Engineer: The target is a DUF86 domain-containing protein from Chromobacterium, possibly just one domain of it. The site is mostly helical, and the binder is a 68-residue minibinder.

Target: MPTPAERCQHMLDALQSVLQYTQGANLASYLANGMLQDSCCYQFVILGEAAKDLARLAAPQISQYAPGLVQQLSHANKLRCKLVHDYHQLDQRMIWNTIRGDAPALLQDLAQLRPYL

Starting binder: MSEIEAFVARLRRKRRAGRLTNMSVALISLGVPPNDDEESPELVREHQRLKGDPEFARLLDELLEEFQ

Backbone model:
């Protein structure tokens, strides 16, 4: 059974992957590359599932050491739900902006939380 | 200032303050209420009135582009 630390590591790995996959890309090249888009969306599904579990399993530690993550974990799971149930409404610009604008800070916050899990 | 413009201006201020992520804006444009744990019921009701309006969607896209 995955521990809270293992769920956190799953999130870290997913975030590192999308940053690596999009290294050297720009918005135009991302929007033109369906395999890249699919690979990143798959990682966001992994991220959101792990986020749901981490929020449930580590609520005290998150509240004490990384309270800003409460909203972020909730939103990661909600994005996963949209990817799974409403993929035709998904704008890949939204995924790109989340990767390039949000992923580094989220990765840093999770890395800071991890020692307390 | 229209209701739509006022709502988006509020989001822009939150974004500049570091309190609003790109993921949060994406969810708002997909119809998920903003910050349902900490926001007033009034902000949620405003969002319900505005979601689905093409001008709201357009202004949210502009907000995302401003902070790339």

Analyst: Every structure and outcome here is computed, without experimental confirmation. Binder helix 2 lays M23, A26, L27 and L30 against a patch including target H75, L79 and M94, while binder N22 hydrogen-bonds to target N97 and D102. Each design modifies the best design so far, and its replacements carry forward only if it does better.

Engineer: Is S24Y with L27E favourable or unfavourable for predicted binding?

Analyst: Very unfavourable. Binder S24 hydrogen-bonds to target H75, and binder L27 rests against target H75, K78 and L79. The variant has no reliable placement; burying a charge or crowding the histidine could be responsible.

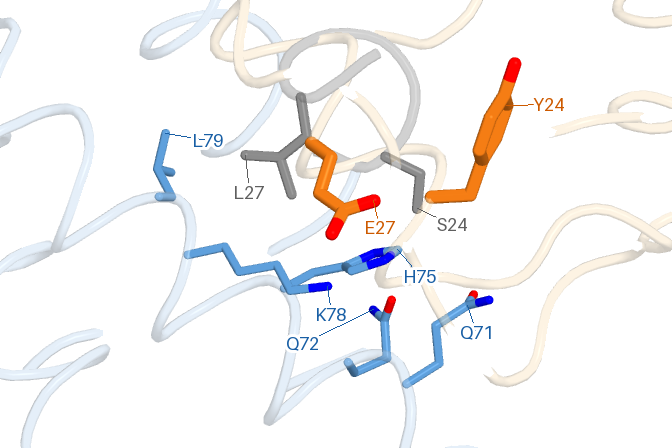
S24Y and L27E overlaid on the earlier pose, old side chains gray and new ones orange, with target H75, K78 and L79 in blue. These views use one predicted model apiece and draw its polar contacts as dashes; the discussion ignores those that don't recur across predictions.

Engineer: Would L27W with D61E bind weaker or stronger?

Analyst: Much weaker, the prediction says. Tryptophan may be too bulky for the leucine's place, though binder D61, which pairs with target R93, changes too. No dependable pose shows which matters.

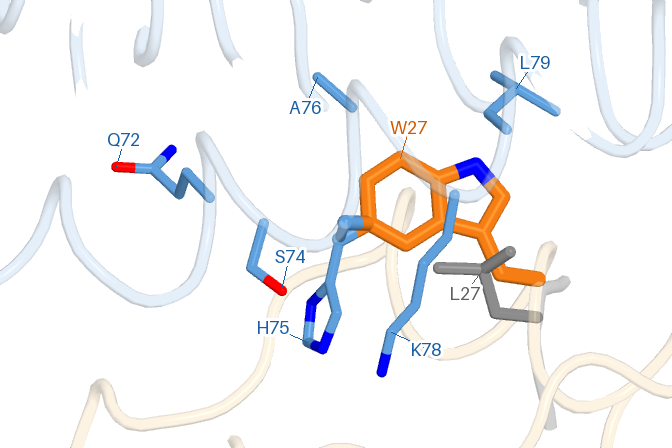
L27W beside target H75, K78 and L79.

Engineer: How does T21I with Q68E compare with the best design so far?

Analyst: Its predicted affinity falls far short. Binder T21 only grazes target Q72 and D102, and binder Q68 hydrogen-bonds to target N97. The variant's placement is uncertain, and these modest contacts hardly explain the loss.

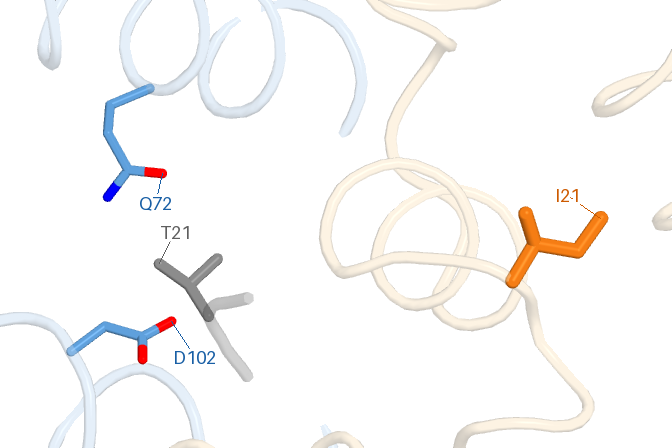
T21I overlaid on the earlier pose, near target Q72 and D102.

Engineer: Is binding diminished by A26N with L30I?

Analyst: Yes, it is predicted to be. Binder A26 and L30 both touch target M94, and the leucine also meets target K82. The new arrangement is unclear, but a polar amide or a beta-branched side chain may fit poorly against methionine.

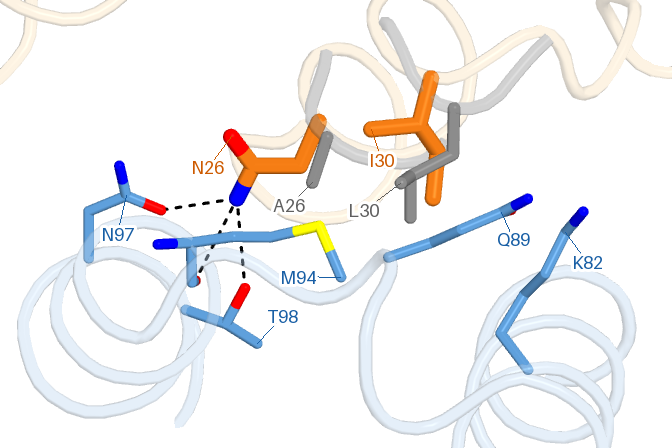
A26N and L30I with target K82, Q89 and M94.

Engineer: Is N35E with E46I favourable or unfavourable?

Analyst: Highly favourable for predicted binding, so both carry forward. Binder N35 merely brushes target Q71, whereas the glutamate hydrogen-bonds to target S74 and H75, lies against that histidine and forms a salt bridge with target K78. Binder E38 also pairs with that lysine now, and binder V25 and L64 reach target M94. Position 46 makes no lasting target contact either way, so N35E seems the likelier cause, though it is not isolated.

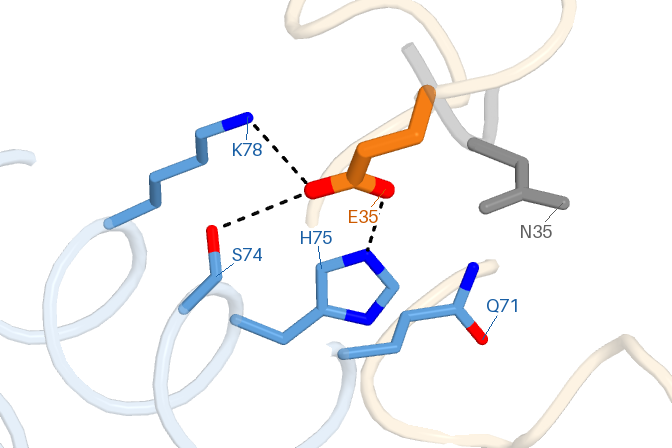
N35E with target Q71, S74, H75 and K78.

Engineer: Would T21H with M23N bind weaker or stronger than that design?

Analyst: Far weaker, by prediction, with no trustworthy pose. Binder T21 scarcely meets the target, but binder M23 nestles among target H75, A76 and T98. A short, polar asparagine probably cannot fill that space.

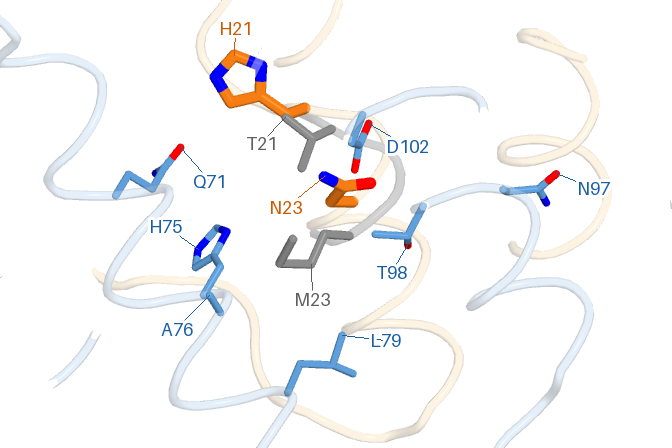
T21H and M23N overlaid on the earlier pose, with target H75, A76, T98 and D102.

Engineer: How does N22T with L64T compare?

Analyst: It falls far short in modelled affinity. Binder T22 keeps the asparagine's bonds and adds one to target D102. Binder T64 touches target N97 instead of M94, which also loses binder V25. Uncovering the methionine may be costly, although the extra bond does not prove T22 harmless.

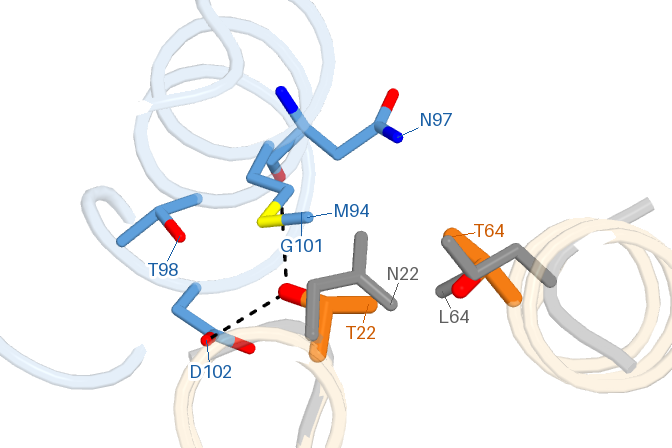
N22T and L64T with target M94, N97 and D102.

Engineer: Does E35K with D61E diminish binding?

Analyst: Yes, computed binding drops. Binder K35 turns to target V70 and Q71, giving up the glutamate's bonds to target S74, H75 and K78, perhaps through repulsion between the lysines. Binder E61 also loses the salt bridge to target R93, despite keeping its charge.

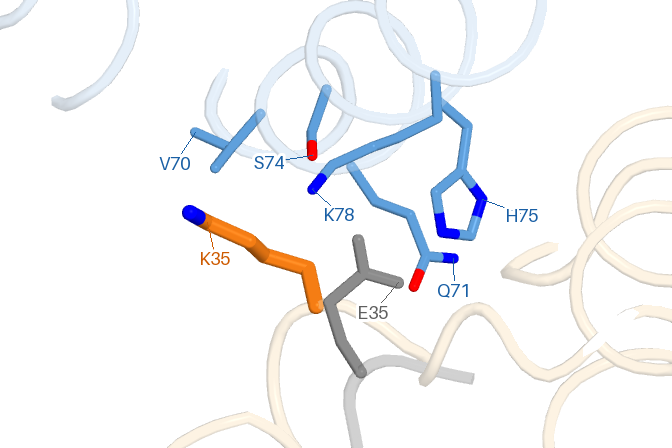
E35K with target V70, Q71, H75 and K78.

Engineer: Is M23L with L30Q favourable or unfavourable?

Analyst: Strongly unfavourable in the prediction, which settles on no clear pose. Branched leucine may not follow methionine's path between target H75 and T98, and glutamine offers less nonpolar surface to target K82.

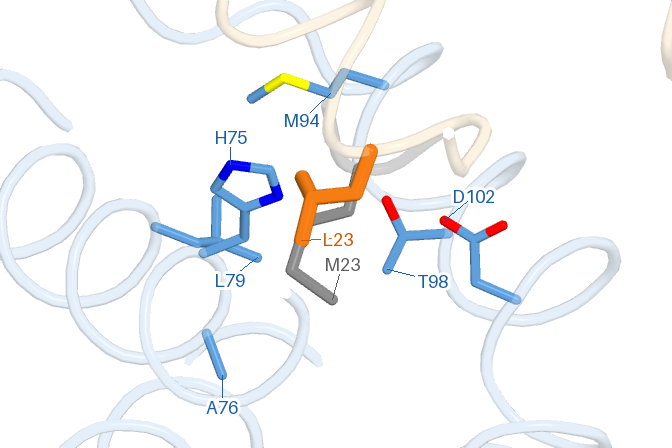
M23L among target H75, A76 and T98.

Engineer: Would N22S with D61E bind weaker or stronger?

Analyst: Much weaker is the expectation. The placement is unreliable, but serine may cover target N97 less well than asparagine, and the longer acid may again miss target R93.

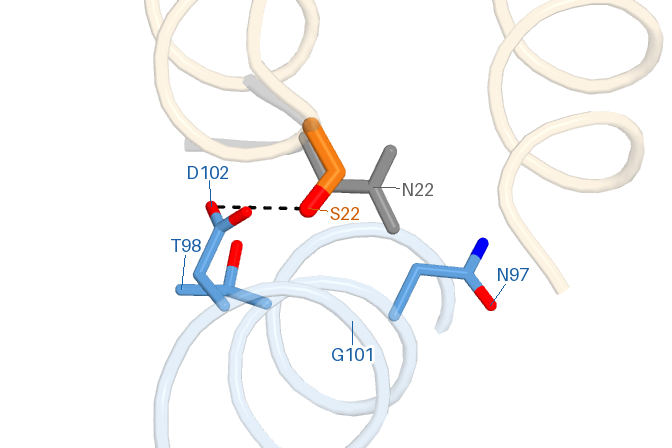
N22S near target N97 and D102.

Engineer: Where does L27I with Q68I stand against the best design so far?

Analyst: Far below it in predicted affinity. Binder I27 still meets target H75, K78 and L79, and binder I68 rests on target N97, which the glutamine only skims. Packing grows elsewhere, but binder V25 leaves target M94 and binder E38 leaves target K78. Those losses may outweigh the gains, though the contacts give no clear explanation.

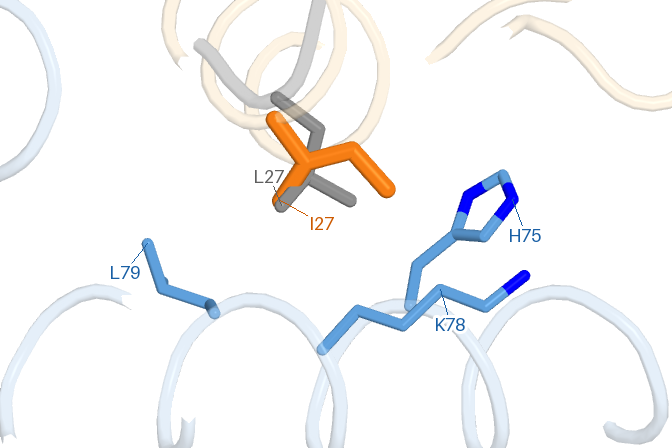
L27I against target H75, K78 and L79.

Engineer: Is binding diminished with L27Q and L30Y?

Analyst: Yes, sharply, as modelled. Both binder leucines, lying along target H75, K78, L79 and K82, are gone, and no convincing pose remains. Added polarity at one position or bulk at the other may spoil the fit.

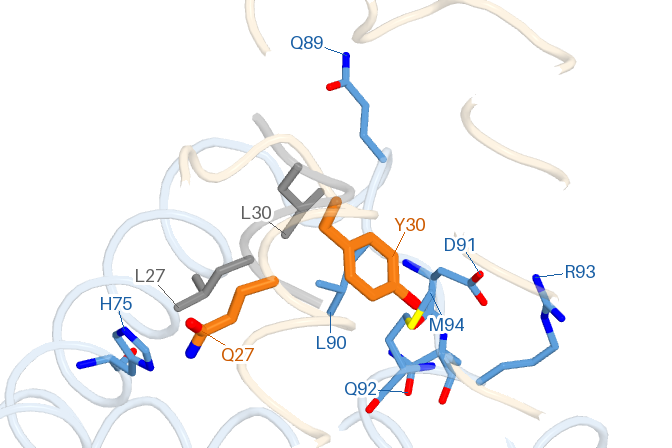
L27Q and L30Y overlaid on the earlier pose, with target H75, Q89 and M94.

Engineer: Is T21Y with E35Q favourable or unfavourable?

Analyst: Very unfavourable for computed binding. Binder Y21 gains contact with target Q72, but binder Q35 loses the salt bridge to target K78 and only brushes target S74 and H75. Binder V25 also leaves target M94. Glutamine is nearly glutamate's shape, suggesting that charge matters, though the tyrosine may contribute.

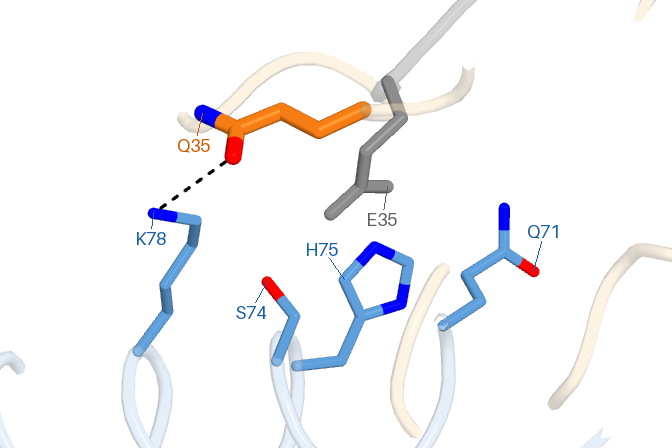
E35Q with target S74, H75 and K78.

Engineer: Would T21V with D61N bind weaker or stronger?

Analyst: Far weaker, according to the prediction, and its position is doubtful. Asparagine removes a like charge near target D91 but cannot form a salt bridge with target R93. That may be a poor trade, or valine may disturb the binder's loop.

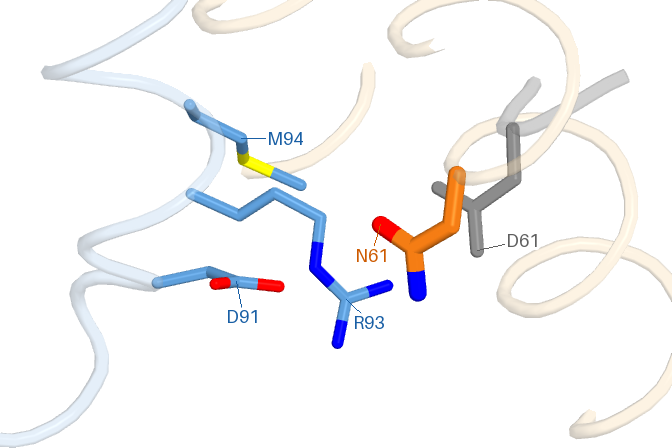
D61N near target D91 and R93.

Engineer: How does N22T with L27T compare?

Analyst: Its expected affinity is far lower, with no credible pose. Binder T22 can keep the bonds to target N97 and D102, as seen earlier, so suspicion leans toward binder T27, probably too short and polar to pack against target L79. Neither is isolated.

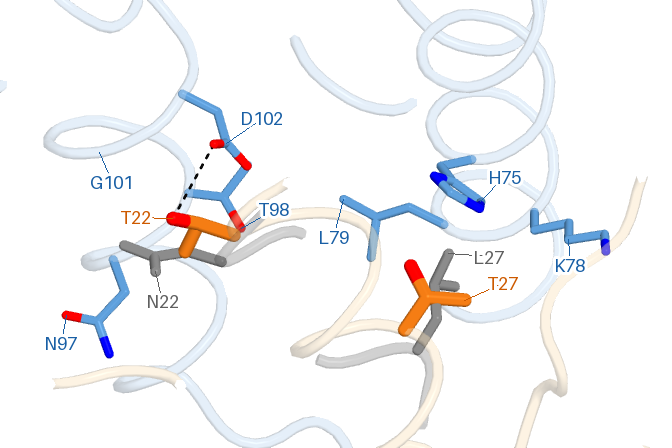
N22T and L27T with target H75, L79, N97 and D102.

Engineer: Does E35N with E38S diminish binding?

Analyst: Yes, predicted binding declines. Both salt bridges to target K78 vanish: binder N35 just grazes target Q71 and H75, and binder S38 has no stable partner. Binder V25 also loses target M94. This fits a preference for acids near the lysine.

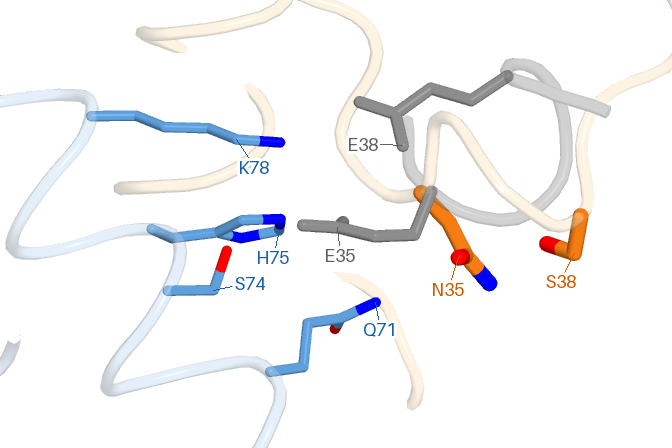
E35N and E38S with target Q71, H75 and K78.

Engineer: Is S29L with E38H favourable or unfavourable?

Analyst: Unfavourable, as computed. Binder L29 rests on target M94, which the serine hardly reaches, and binder L30 joins it, but binder V25 and L64 lose their hold there. Binder H38 gives up the salt bridge to target K78. Exchanging nonpolar contacts apparently does not make up for that.

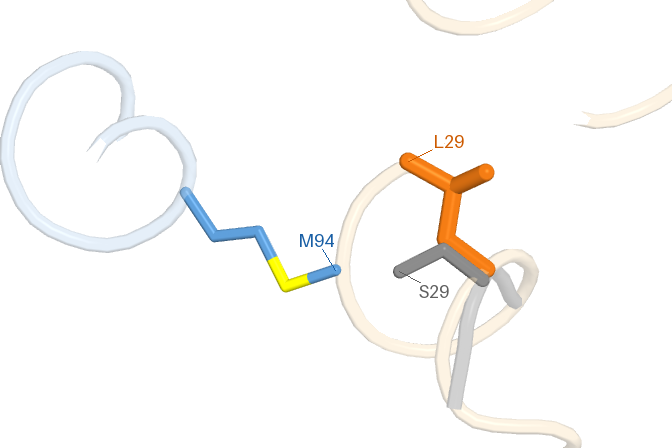
S29L beside target M94.

Engineer: Would V25K with E35T bind weaker or stronger?

Analyst: Much weaker in the prediction, without a dependable pose. Lysine puts a charge where valine meets target M94, while threonine lacks glutamate's reach and charge for target K78. Either could hurt.

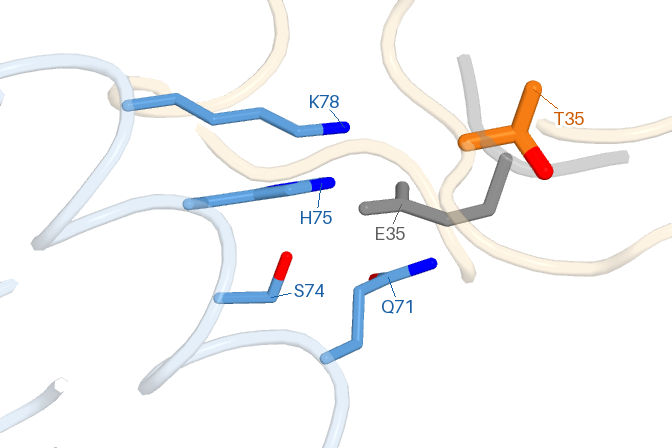
E35T near target S74, H75 and K78.

Engineer: How does P41H with A57R compare?

Analyst: It far outperforms the best design so far in predicted affinity, and both carry forward. Binder A57 has no lasting target contact, but arginine forms a salt bridge with target D91 and lies against target R93 despite their like charges. Binder V32, P33 and P34 gain contacts along target H75 and K78. Meanwhile, binder S24 and L30 lose their hydrogen bonds to the target, and binder E35 its salt bridge. The arginine is the plausible cause, but position 41, without steady target contact before or after, could reshape the nearby loop.

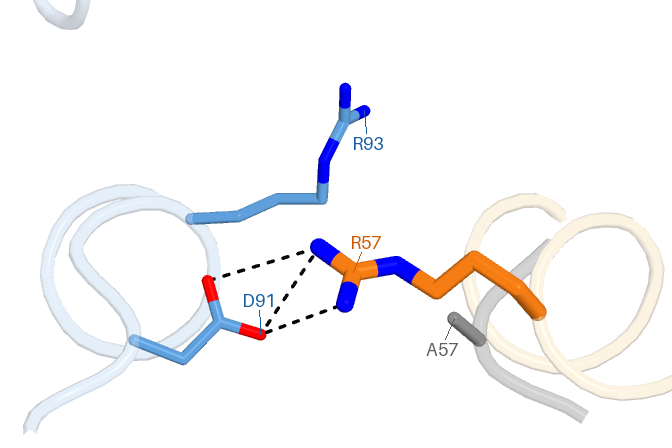
A57R with target D91 and R93, both binders overlaid in the variant's pose.

Engineer: Which design is best overall?

Analyst: The one carrying N35E, P41H, E46I and A57R, predicted to bind far better than the start, with a confidently modelled interface.

Its sequence: MSEIEAFVARLRRKRRAGRLTNMSVALISLGVPPEDDEESHELVRIHQRLKGDPEFRRLLDELLEEFQ

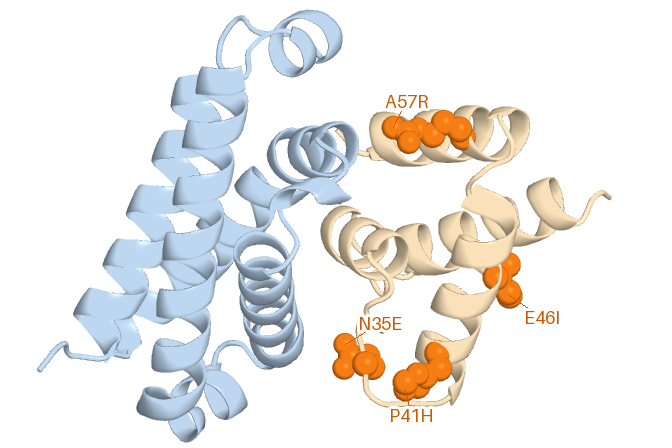
The whole final complex, target pale blue and binder pale orange, with side chains changed by N35E, P41H, E46I and A57R as orange spheres.

Engineer: What does this target want from a binder?

Analyst: The predictions favour a closely fitted nonpolar core: binder M23 against target H75, A76 and T98, binder L27 against target L79, binder L30 against target K82, and binder V25, A26 and L64 around target M94. At the edges they favour binder N22 bonding to target N97 and D102, glutamate at binder 35 near target H75, and probably an acid at binder 38. Binder R57 and D61 supply opposite charges to target D91 and R93, respectively.

Because replacements come in pairs, single-position rules remain inferences. Still, the predictions argue against polar or bulky residues in the core, against removing those acids, and against assuming that similar side chains are interchangeable: designs containing M23L, L27I, L30I or D61E all fare worse.